The target is a bacterial response regulator receiver domain protein.

Target sequence: MDMLQKPKILVVEDEIIVAVNLGQKLKKLGYELVGITSSGEEAIQKAEENHPDLVLMDINIEGNLDGIETAEVLRNRFHTPVIYLTAYADESTLDRARTFRVYRKTF

Starting nanobody, numbered sequentially along the chain: QVQLVESGGGSVQAGGSLRLSCAASGSNIRILSMGWFRQAPGKEREGVAALNARKGTTYYADSVKGRFTVSLDNAKNTVYLQMNSLKPEDTALYYCAAYIRDLSSPNSRISPLYWGQGTQVTVSA

Structure prediction before any mutation:
């Protein structure tokens, strides 16, 4: 019986230090880390398999899909909220992402 | 099946040097990014050094800058951590982790995260 279920978080980040550090912080805050992935394609697969409650997404990720395109798939297909992470983004990238919360990542 | 194996740990006196290796097994793989982490007893695991081969960038924790150097030998699928001027505070279990792509799936952009088992580094005063 799952009386108190930790919120499930998927992390999509191809900078490995950032990804692992964020995962540790999430666990300390009481979240369940269901995965750390480096690409949009893998993020979509993990979301289908694990049904995360939230995705933390780097805008600049590896693969054919960027983070904004990936977030659109996650929202449309799974209705999963996405919060963006960025070290740097040009003005056009931020405009594409401005309907979402954006956090500047630190190393 | 891809595995990461660390080696090169051991005991040294303060001021000494060690070189850690992290070899990725597999005949048709590419390392996209790799990092070294460490965990001392009673402490959280912390990132030490990393190399992003895709972007050509490196990272070093402030506590190791100027003393540690990360490098990658693509021909051997091996990442190294050269640790100089070692201090007792560097005593920890050191792990490598990597995003590794299986080139046997040439249209796949999936690069799962793999972890090694860890190698102990002990620095005595």

Both the structures and the effects of the mutations were computed, not measured.

The first step was Tyr99→Phe in the nanobody's CDR3. The tyrosine hydrogen-bonded to the backbone of target Glu13 and packed against Asp14, Ile16, Thr37 and Ser38. Computed binding went up, and the variant became the current lead. Phenylalanine gave up the hydrogen bond and lay against target Asp14, Ile16, Ile36 and Ser38, suggesting that a nonpolar ring suited this site beside the isoleucines.

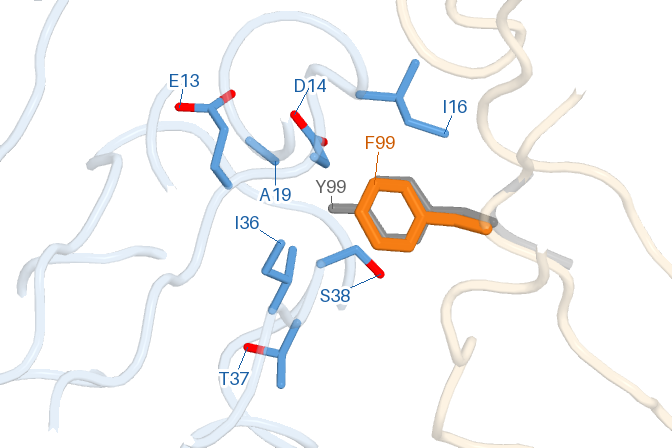
Tyr99→Phe near target Glu13, Asp14, Ile16 and Ile36, with the old side chain gray, the new one orange and target residues blue. Each close-up shows one of several predicted models, with close polar atoms joined by dashes; the text follows the consensus of the predictions, so the two can differ.

The next step paired Tyr59→Arg in CDR2 with Ala98→Phe in CDR3. Tyr59 rested on target Ile17, while Ala98 only grazed Ile16. The result was a predicted loss. Arg59 left Ile17 for target Phe107, Phe98 gained no real contact, and binder Leu113 lost target Ile36. Uncovering Ile17 or adding bulk at position 98 could have been responsible.

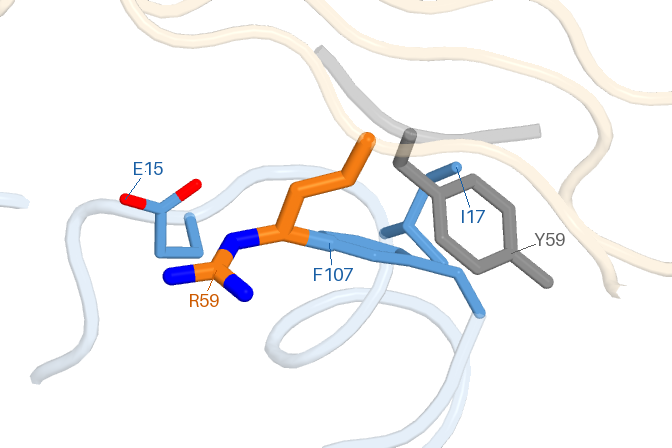
Tyr59→Arg with target Glu15, Ile17 and Phe107.

Ile110→Tyr replaced a CDR3 residue that packed against target Glu42. Predicted binding was about the same, so the current lead stayed. The tyrosine reached target Gln45 as well as Glu42, and binder Ser111 gained a backbone hydrogen bond to Glu42, but these additions brought no evident benefit.

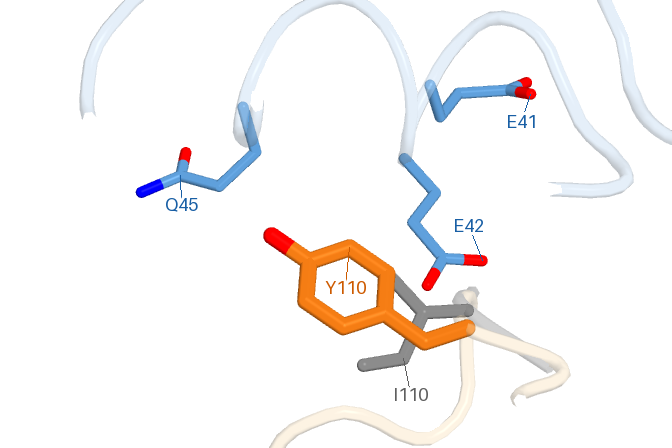
Ile110→Tyr with target Glu41, Glu42 and Gln45.

Tyr59→Trp came with Ser111→Thr, changing the ring on target Ile17 and a CDR3 serine that hydrogen-bonded to target Ser38 through both backbone and side chain. The pair was predicted to impair binding. Both new residues kept those contacts, but binder Ser33 and Lys55 lost their bonds to target Asp14, and binder Arg54 lost its hydrogen bond to Asn60. The larger side chains may have shifted the loops away from this polar patch.

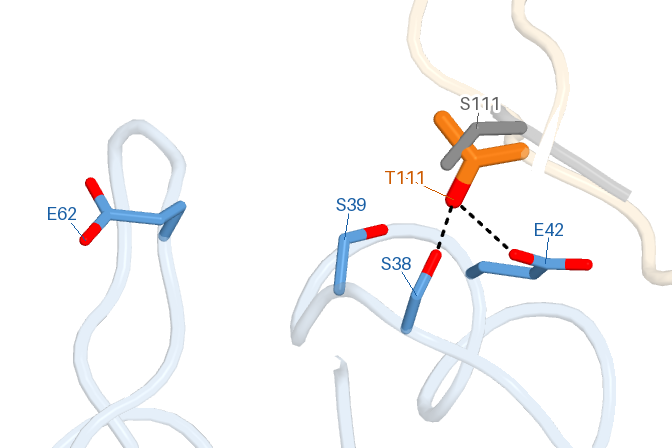
Ser111→Thr with target Ser38, Ser39, Glu42 and Glu62.

One step combined Met34→Tyr, Asn52→Val, Phe99→His and Ile110→Leu. In CDR1, Met34 brushed target Ile16, and in CDR2, Asn52 hydrogen-bonded to the Asp14 backbone and lay against Glu15. Phe99 sat by target Ile16 and Ile36, and Ile110 on Glu42. Computed binding fell sharply, and no reliable bound structure emerged. Removing the amide at position 52 or making the ring at 99 polar may have contributed, but the mutations could not be separated.

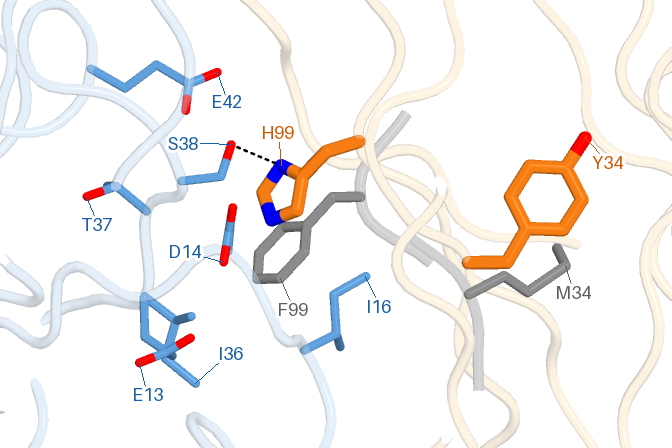
Phe99→His and Met34→Tyr with target Asp14, Ile16, Ile36 and Ser38.

Ser33→Asp, Arg54→Met, Tyr59→Trp and Ser111→Glu followed. Ser33, in CDR1, hydrogen-bonded to the backbone of target Asp14. Arg54, in CDR2, formed a salt bridge with Asp14, hydrogen-bonded to Asn60 and packed against Ile61 and Glu62. Tyr59 covered target Ile17, and Ser111 held Ser38. Computed binding went down. Asp33 moved to target Ile16 and Met54 made no lasting contact, while Trp59 and Glu111 kept the old partners. Salt bridges from binder Lys55 to target Asp14 and binder Arg101 to target Glu62 also disappeared. Removing a positive charge and adding negative ones probably suited this acidic surface poorly.

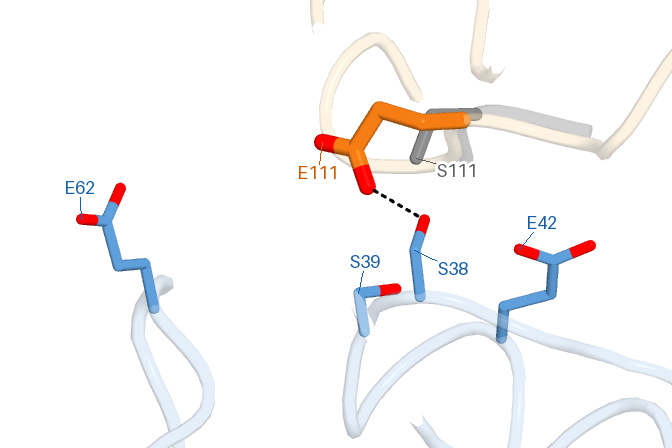
Ser111→Glu with target Ser38, Ser39, Glu42 and Glu62.

Another step made Ser33→Thr, Asn52→Lys, Tyr59→Ile and Ser111→Gln. The first two original residues bonded to the backbone of target Asp14, and the others contacted Ile17 and Ser38, respectively. This gave a predicted loss. Lys52 formed salt bridges with target Asp14 and Glu15, but binder Arg54 lost Asp14 and Asn60. Thr33 traded its hydrogen bond for packing on Ile16, Ile59 left Ile17, and Gln111 bonded to Ser38 and Glu42. The new charge may have displaced Arg54 instead of reinforcing it.

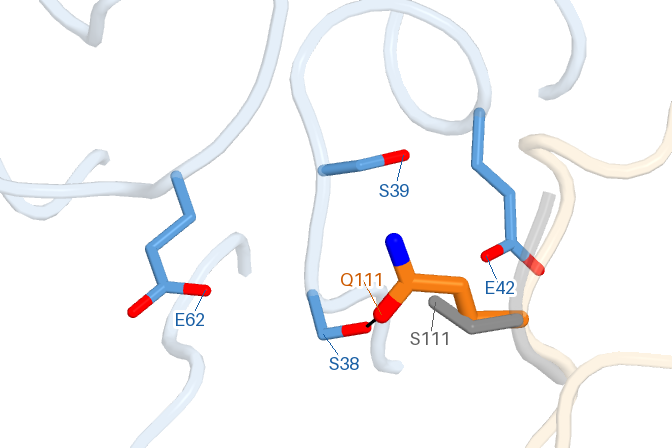
Ser111→Gln with target Ser38, Ser39, Glu42 and Glu62.

Tyr59→Phe removed only the hydroxyl from the ring lying on target Ile17. Computed binding hardly moved, and the tyrosine was retained. Phenylalanine kept Ile17 and also touched target Phe107, so the hydroxyl appeared dispensable.

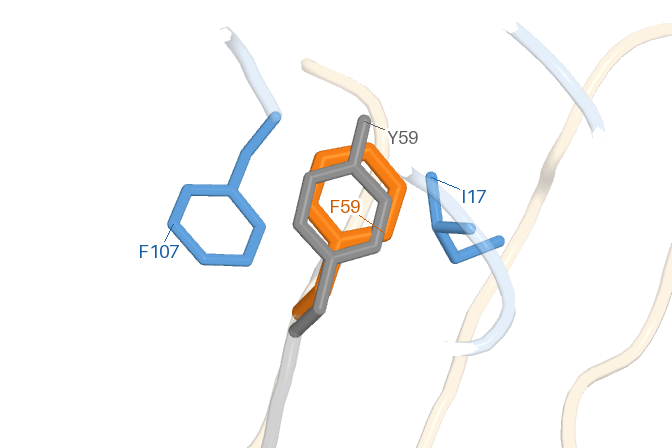
Tyr59→Phe with target Ile17 and Phe107.

Gly35→Asp in CDR1 was joined by Ser111→Tyr. The glycine made only glancing contact with target Ile16, and the serine hydrogen-bonded to Ser38. A large predicted loss followed. Asp35 pressed against target Ile16 and Ile17 and bonded to the Ile17 backbone. Tyr111 kept only the backbone bond to Ser38 and leaned on target Glu62. Binder Arg54 gained a salt bridge to Glu62 but lost Asn60, and binder Ser33 lost Asp14. Crowding a carboxylate against the isoleucines was a plausible cost, though Tyr111 may have shared the blame.

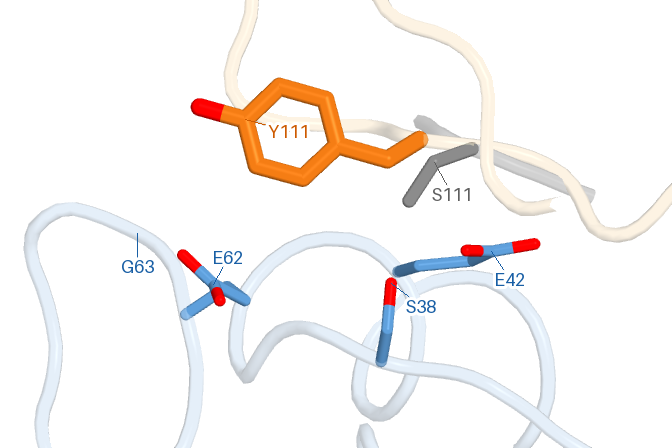
Ser111→Tyr with target Ser38, Glu42, Glu62 and Gly63.

Ala50→Ile enlarged a CDR2 side chain that packed against target Ile17. On its own, it was predicted to impair binding severely, and the complex could not be modelled with confidence. The alanine probably already filled the space beside Ile17, leaving no room for a branched side chain.

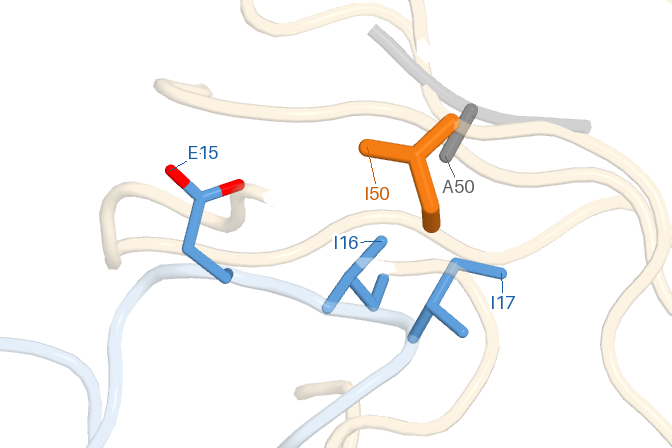
Ala50→Ile laid onto the current lead's pose, with target Glu15, Ile16 and Ile17.

Ala98→Tyr and Leu113→Val were tried together in CDR3. Ala98 skimmed target Ile16, while Leu113 lay against both Ile16 and Ile36. Computed binding dropped steeply. Tyr98 still only skimmed Ile16, and Val113 no longer reached Ile36, although binder Ala97 now touched Ile16. As with phenylalanine at position 98, an aromatic ring there coincided with the loss of Ile36, so the ring, the shorter valine or both may have loosened the packing.

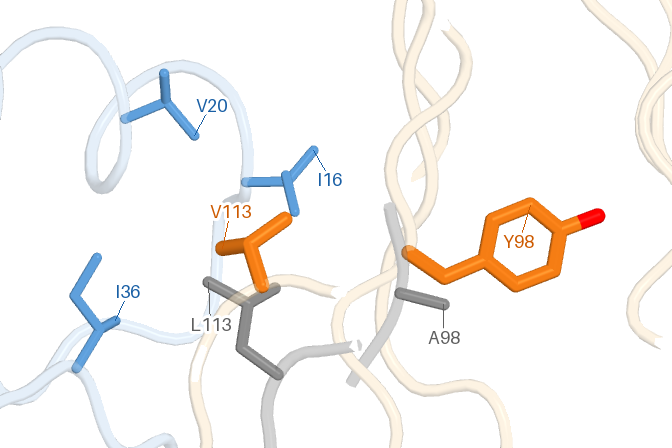
Leu113→Val and Ala98→Tyr with target Ile16, Val20 and Ile36.

Gly35→Trp with Ala98→Tyr put large rings in place of two small residues, each in light contact with target Ile16. The predicted loss was large, with no dependable binding pose. Every variant that enlarged either position had fared worse, suggesting little spare room around Ile16, though neither was changed alone.

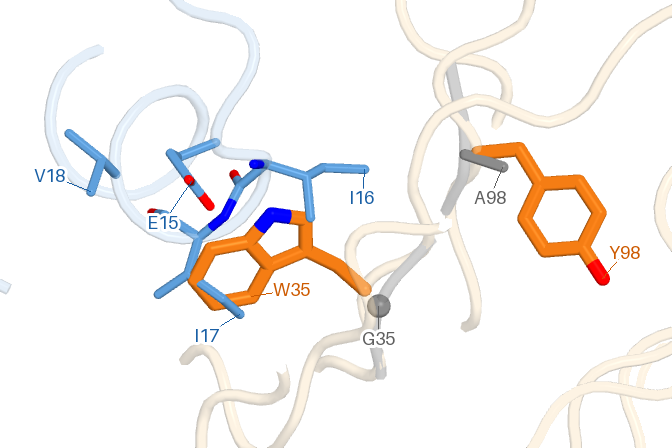
Gly35→Trp and Ala98→Tyr laid onto the current lead's pose, with target Glu15, Ile16, Ile17 and Val18.

The next step brought together Lys55→Arg in CDR2 and Ser104→Asp, Ile110→Tyr and Pro112→Thr in CDR3. Lys55 formed salt bridges with target Asp14 and Glu15, Ser104 had no stable contact, Ile110 packed on Glu42, and Pro112 grazed it. The set was predicted to improve binding, and all four mutations entered the current lead.

Arg55 extended its salt bridges to target Glu13 and Asp58 and hydrogen-bonded to the Asn60 backbone, despite lying near target Lys105. Tyr110 packed on Glu41 and Glu42 and hydrogen-bonded to Gln45. Asp104 and Thr112 added no contacts, and binder Ser111 lost its backbone bond to Ser38. Arginine's broad charged group could have suited the cluster of carboxylates, and Tyr110 alone had been neutral, but the gain could be assigned only to the set.

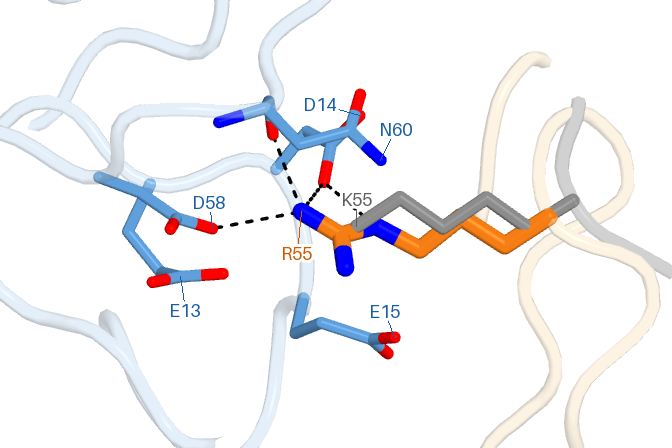
Lys55→Arg with target Glu13, Asp14, Glu15, Asp58 and Asn60.

Tyr110→Gln and Thr112→Tyr then moved the aromatic ring along CDR3. Tyr110 contacted target Glu41, Glu42 and Gln45, whereas Thr112 just brushed Glu42. Computed binding went down. Gln110 kept the hydrogen bond to Gln45 but lost the packing, and Tyr112 settled on Glu42. Binder Phe99 gained target Ala19, while binder Thr57 lost a hydrogen bond to Glu15. The new ring may not have made up for the packing lost at position 110.

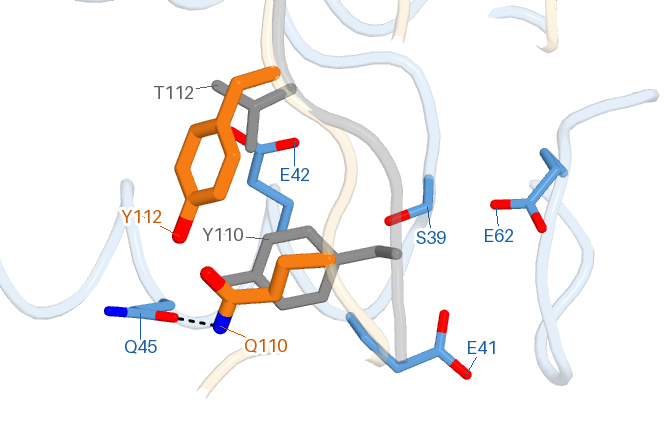
Tyr110→Gln and Thr112→Tyr with target Glu41, Glu42 and Gln45.

Ser33→Ile replaced the serine that hydrogen-bonded to the backbone of target Asp14. It produced a large predicted loss. Isoleucine packed against target Asp14 and Ile16, but binder Asn52 lost its hydrogen bond to Asp14, and binder Arg54 lost its bonds to Asn60. With these neighbors, the added bulk seemed to disturb CDR2's polar contacts.

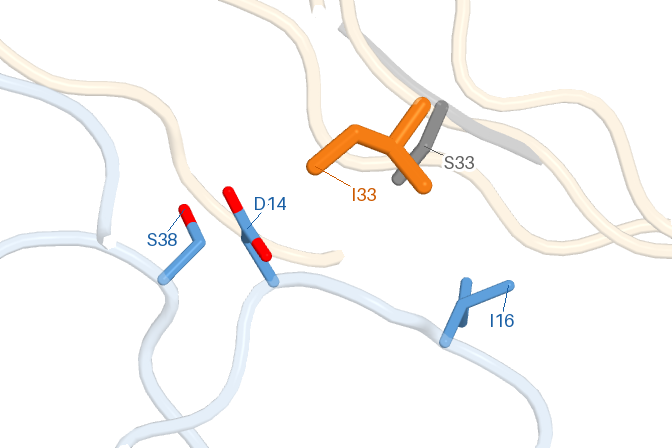
Ser33→Ile with target Asp14, Ile16 and Ser38.

Asn28→Thr, Ser33→Asn, Arg55→Lys and Tyr110→Ile made up the following step. Asn28, in CDR1, had no steady partner, and Ser33 bonded to target Asp14. Arg55 engaged the acidic cluster, and Tyr110 contacted Glu41, Glu42 and Gln45. The combination was predicted to impair binding. Thr28 stayed clear of the target, and Asn33 kept the Asp14 bond while touching Ile16. Lys55 retained only Glu15, and Ile110 lost Gln45. Binder Asn52 switched from target Asp14 to Glu15, and binder Arg54 released Asn60. The thinner polar network was a likely cause, consistent with a useful role for Arg55.

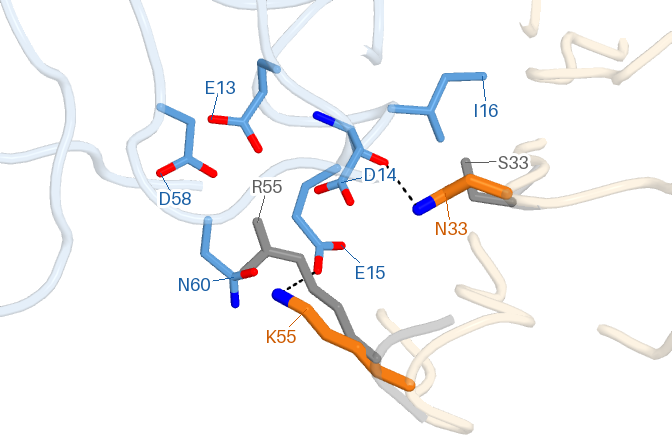
Arg55→Lys and Ser33→Asn with target Glu13, Asp14, Glu15, Ile16, Asp58 and Asn60.

Arg30→Ser changed a CDR1 residue with no lasting target contact. Predicted binding was essentially unchanged, and the arginine stayed. Serine made no contact either, so the charge probably mattered little away from the interface.

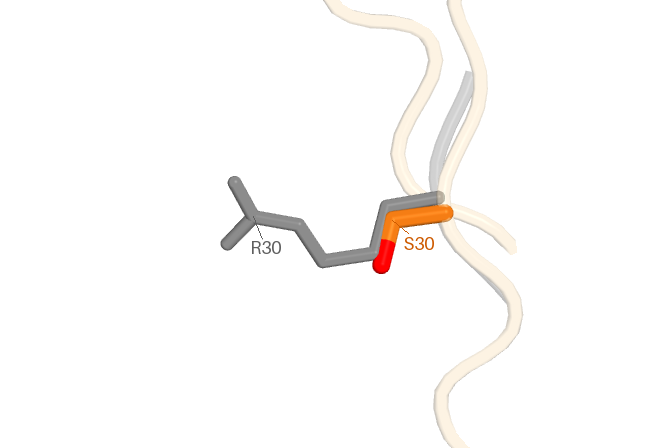
Arg30→Ser, with no target residue close enough to be drawn.

Leu32→Asn was then combined with Ser33→Ile in CDR1. Leu32 packed against target Glu62, and Ser33 hydrogen-bonded to the Asp14 backbone. This was a predicted gain, and both mutations joined the current lead. Asn32 made no steady contact, and Ile33 again packed on target Asp14 and Ile16. This time, binder Asn52 kept Asp14, and binder Arg54 kept its side-chain bond to Asn60, though not the one to that residue's backbone. Binder Thr57 lost target Glu15, and binder Phe99 lost Asp14.

Because Ile33 alone had fared much worse, Asn32 made the difference in that background. Replacing the leucine may have let the loop accommodate the isoleucine, although the contacts did not show how, and Asn32 was never tried alone.

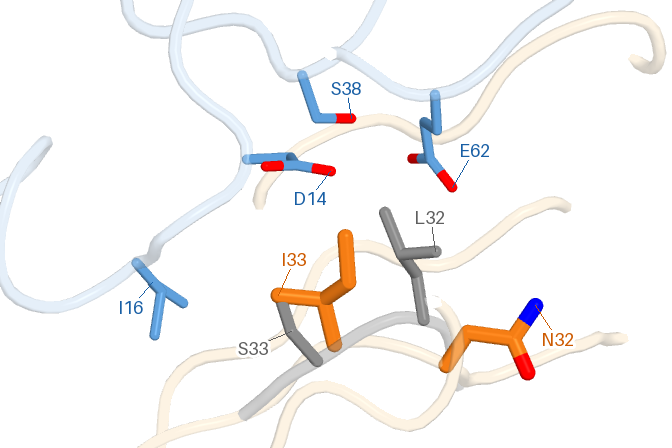
Ser33→Ile and Leu32→Asn with target Asp14, Ile16, Ser38 and Glu62.

That variant was the best overall, with a confidently modelled interface and a large predicted gain over the start. It carried Leu32→Asn, Ser33→Ile, Lys55→Arg, Tyr99→Phe, Ser104→Asp, Ile110→Tyr and Pro112→Thr.

Final sequence: QVQLVESGGGSVQAGGSLRLSCAASGSNIRINIMGWFRQAPGKEREGVAALNARRGTTYYADSVKGRFTVSLDNAKNTVYLQMNSLKPEDTALYYCAAFIRDLDSPNSRYSTLYWGQGTQVTVSA

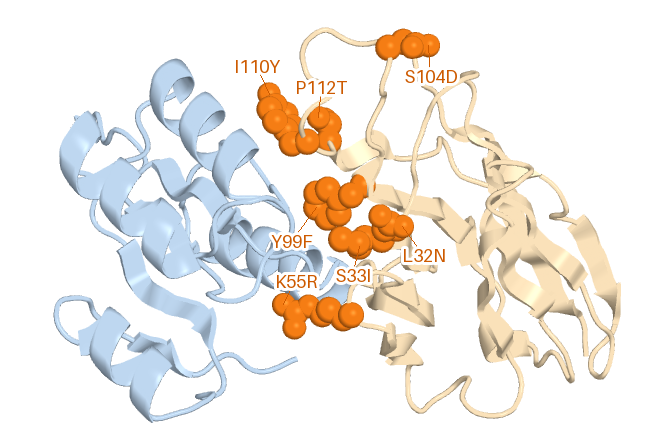
The whole final complex, with the target pale blue, the binder pale orange and side chains that differ from the start as orange spheres.

The predictions favored close nonpolar packing around target Ile16, Ile17, Val20 and Ile36. On the binder, this meant phenylalanine at 99, leucine at 113, tyrosine or phenylalanine at 59, and small residues at 35, 50 and 98. Isoleucine at 33 was favored only alongside Asn32. Framework Phe37 and Trp115 completed this surface, while binder Glu44 and Arg45 bonded to target Lys28 and Gln24, respectively; those four were never varied.

At the acidic patch of target Asp14, Glu15, Asp58 and Glu62, with Asn60 beside it, the predictions favored arginines at binder positions 54 and 55, supported by Asn52. Near target Glu41, Glu42 and Gln45, the best design carried Tyr110, neutral on its own, and Ser111, whose replacements appeared only in poorer combinations. The patterns to avoid, most of them seen in combined mutations, were bulk at 35, 50 or 98, a shorter side chain at 113, new negative charge against the isoleucines or the acidic patch, and added contacts that came at the expense of CDR2's hold on Asp14 and Asn60.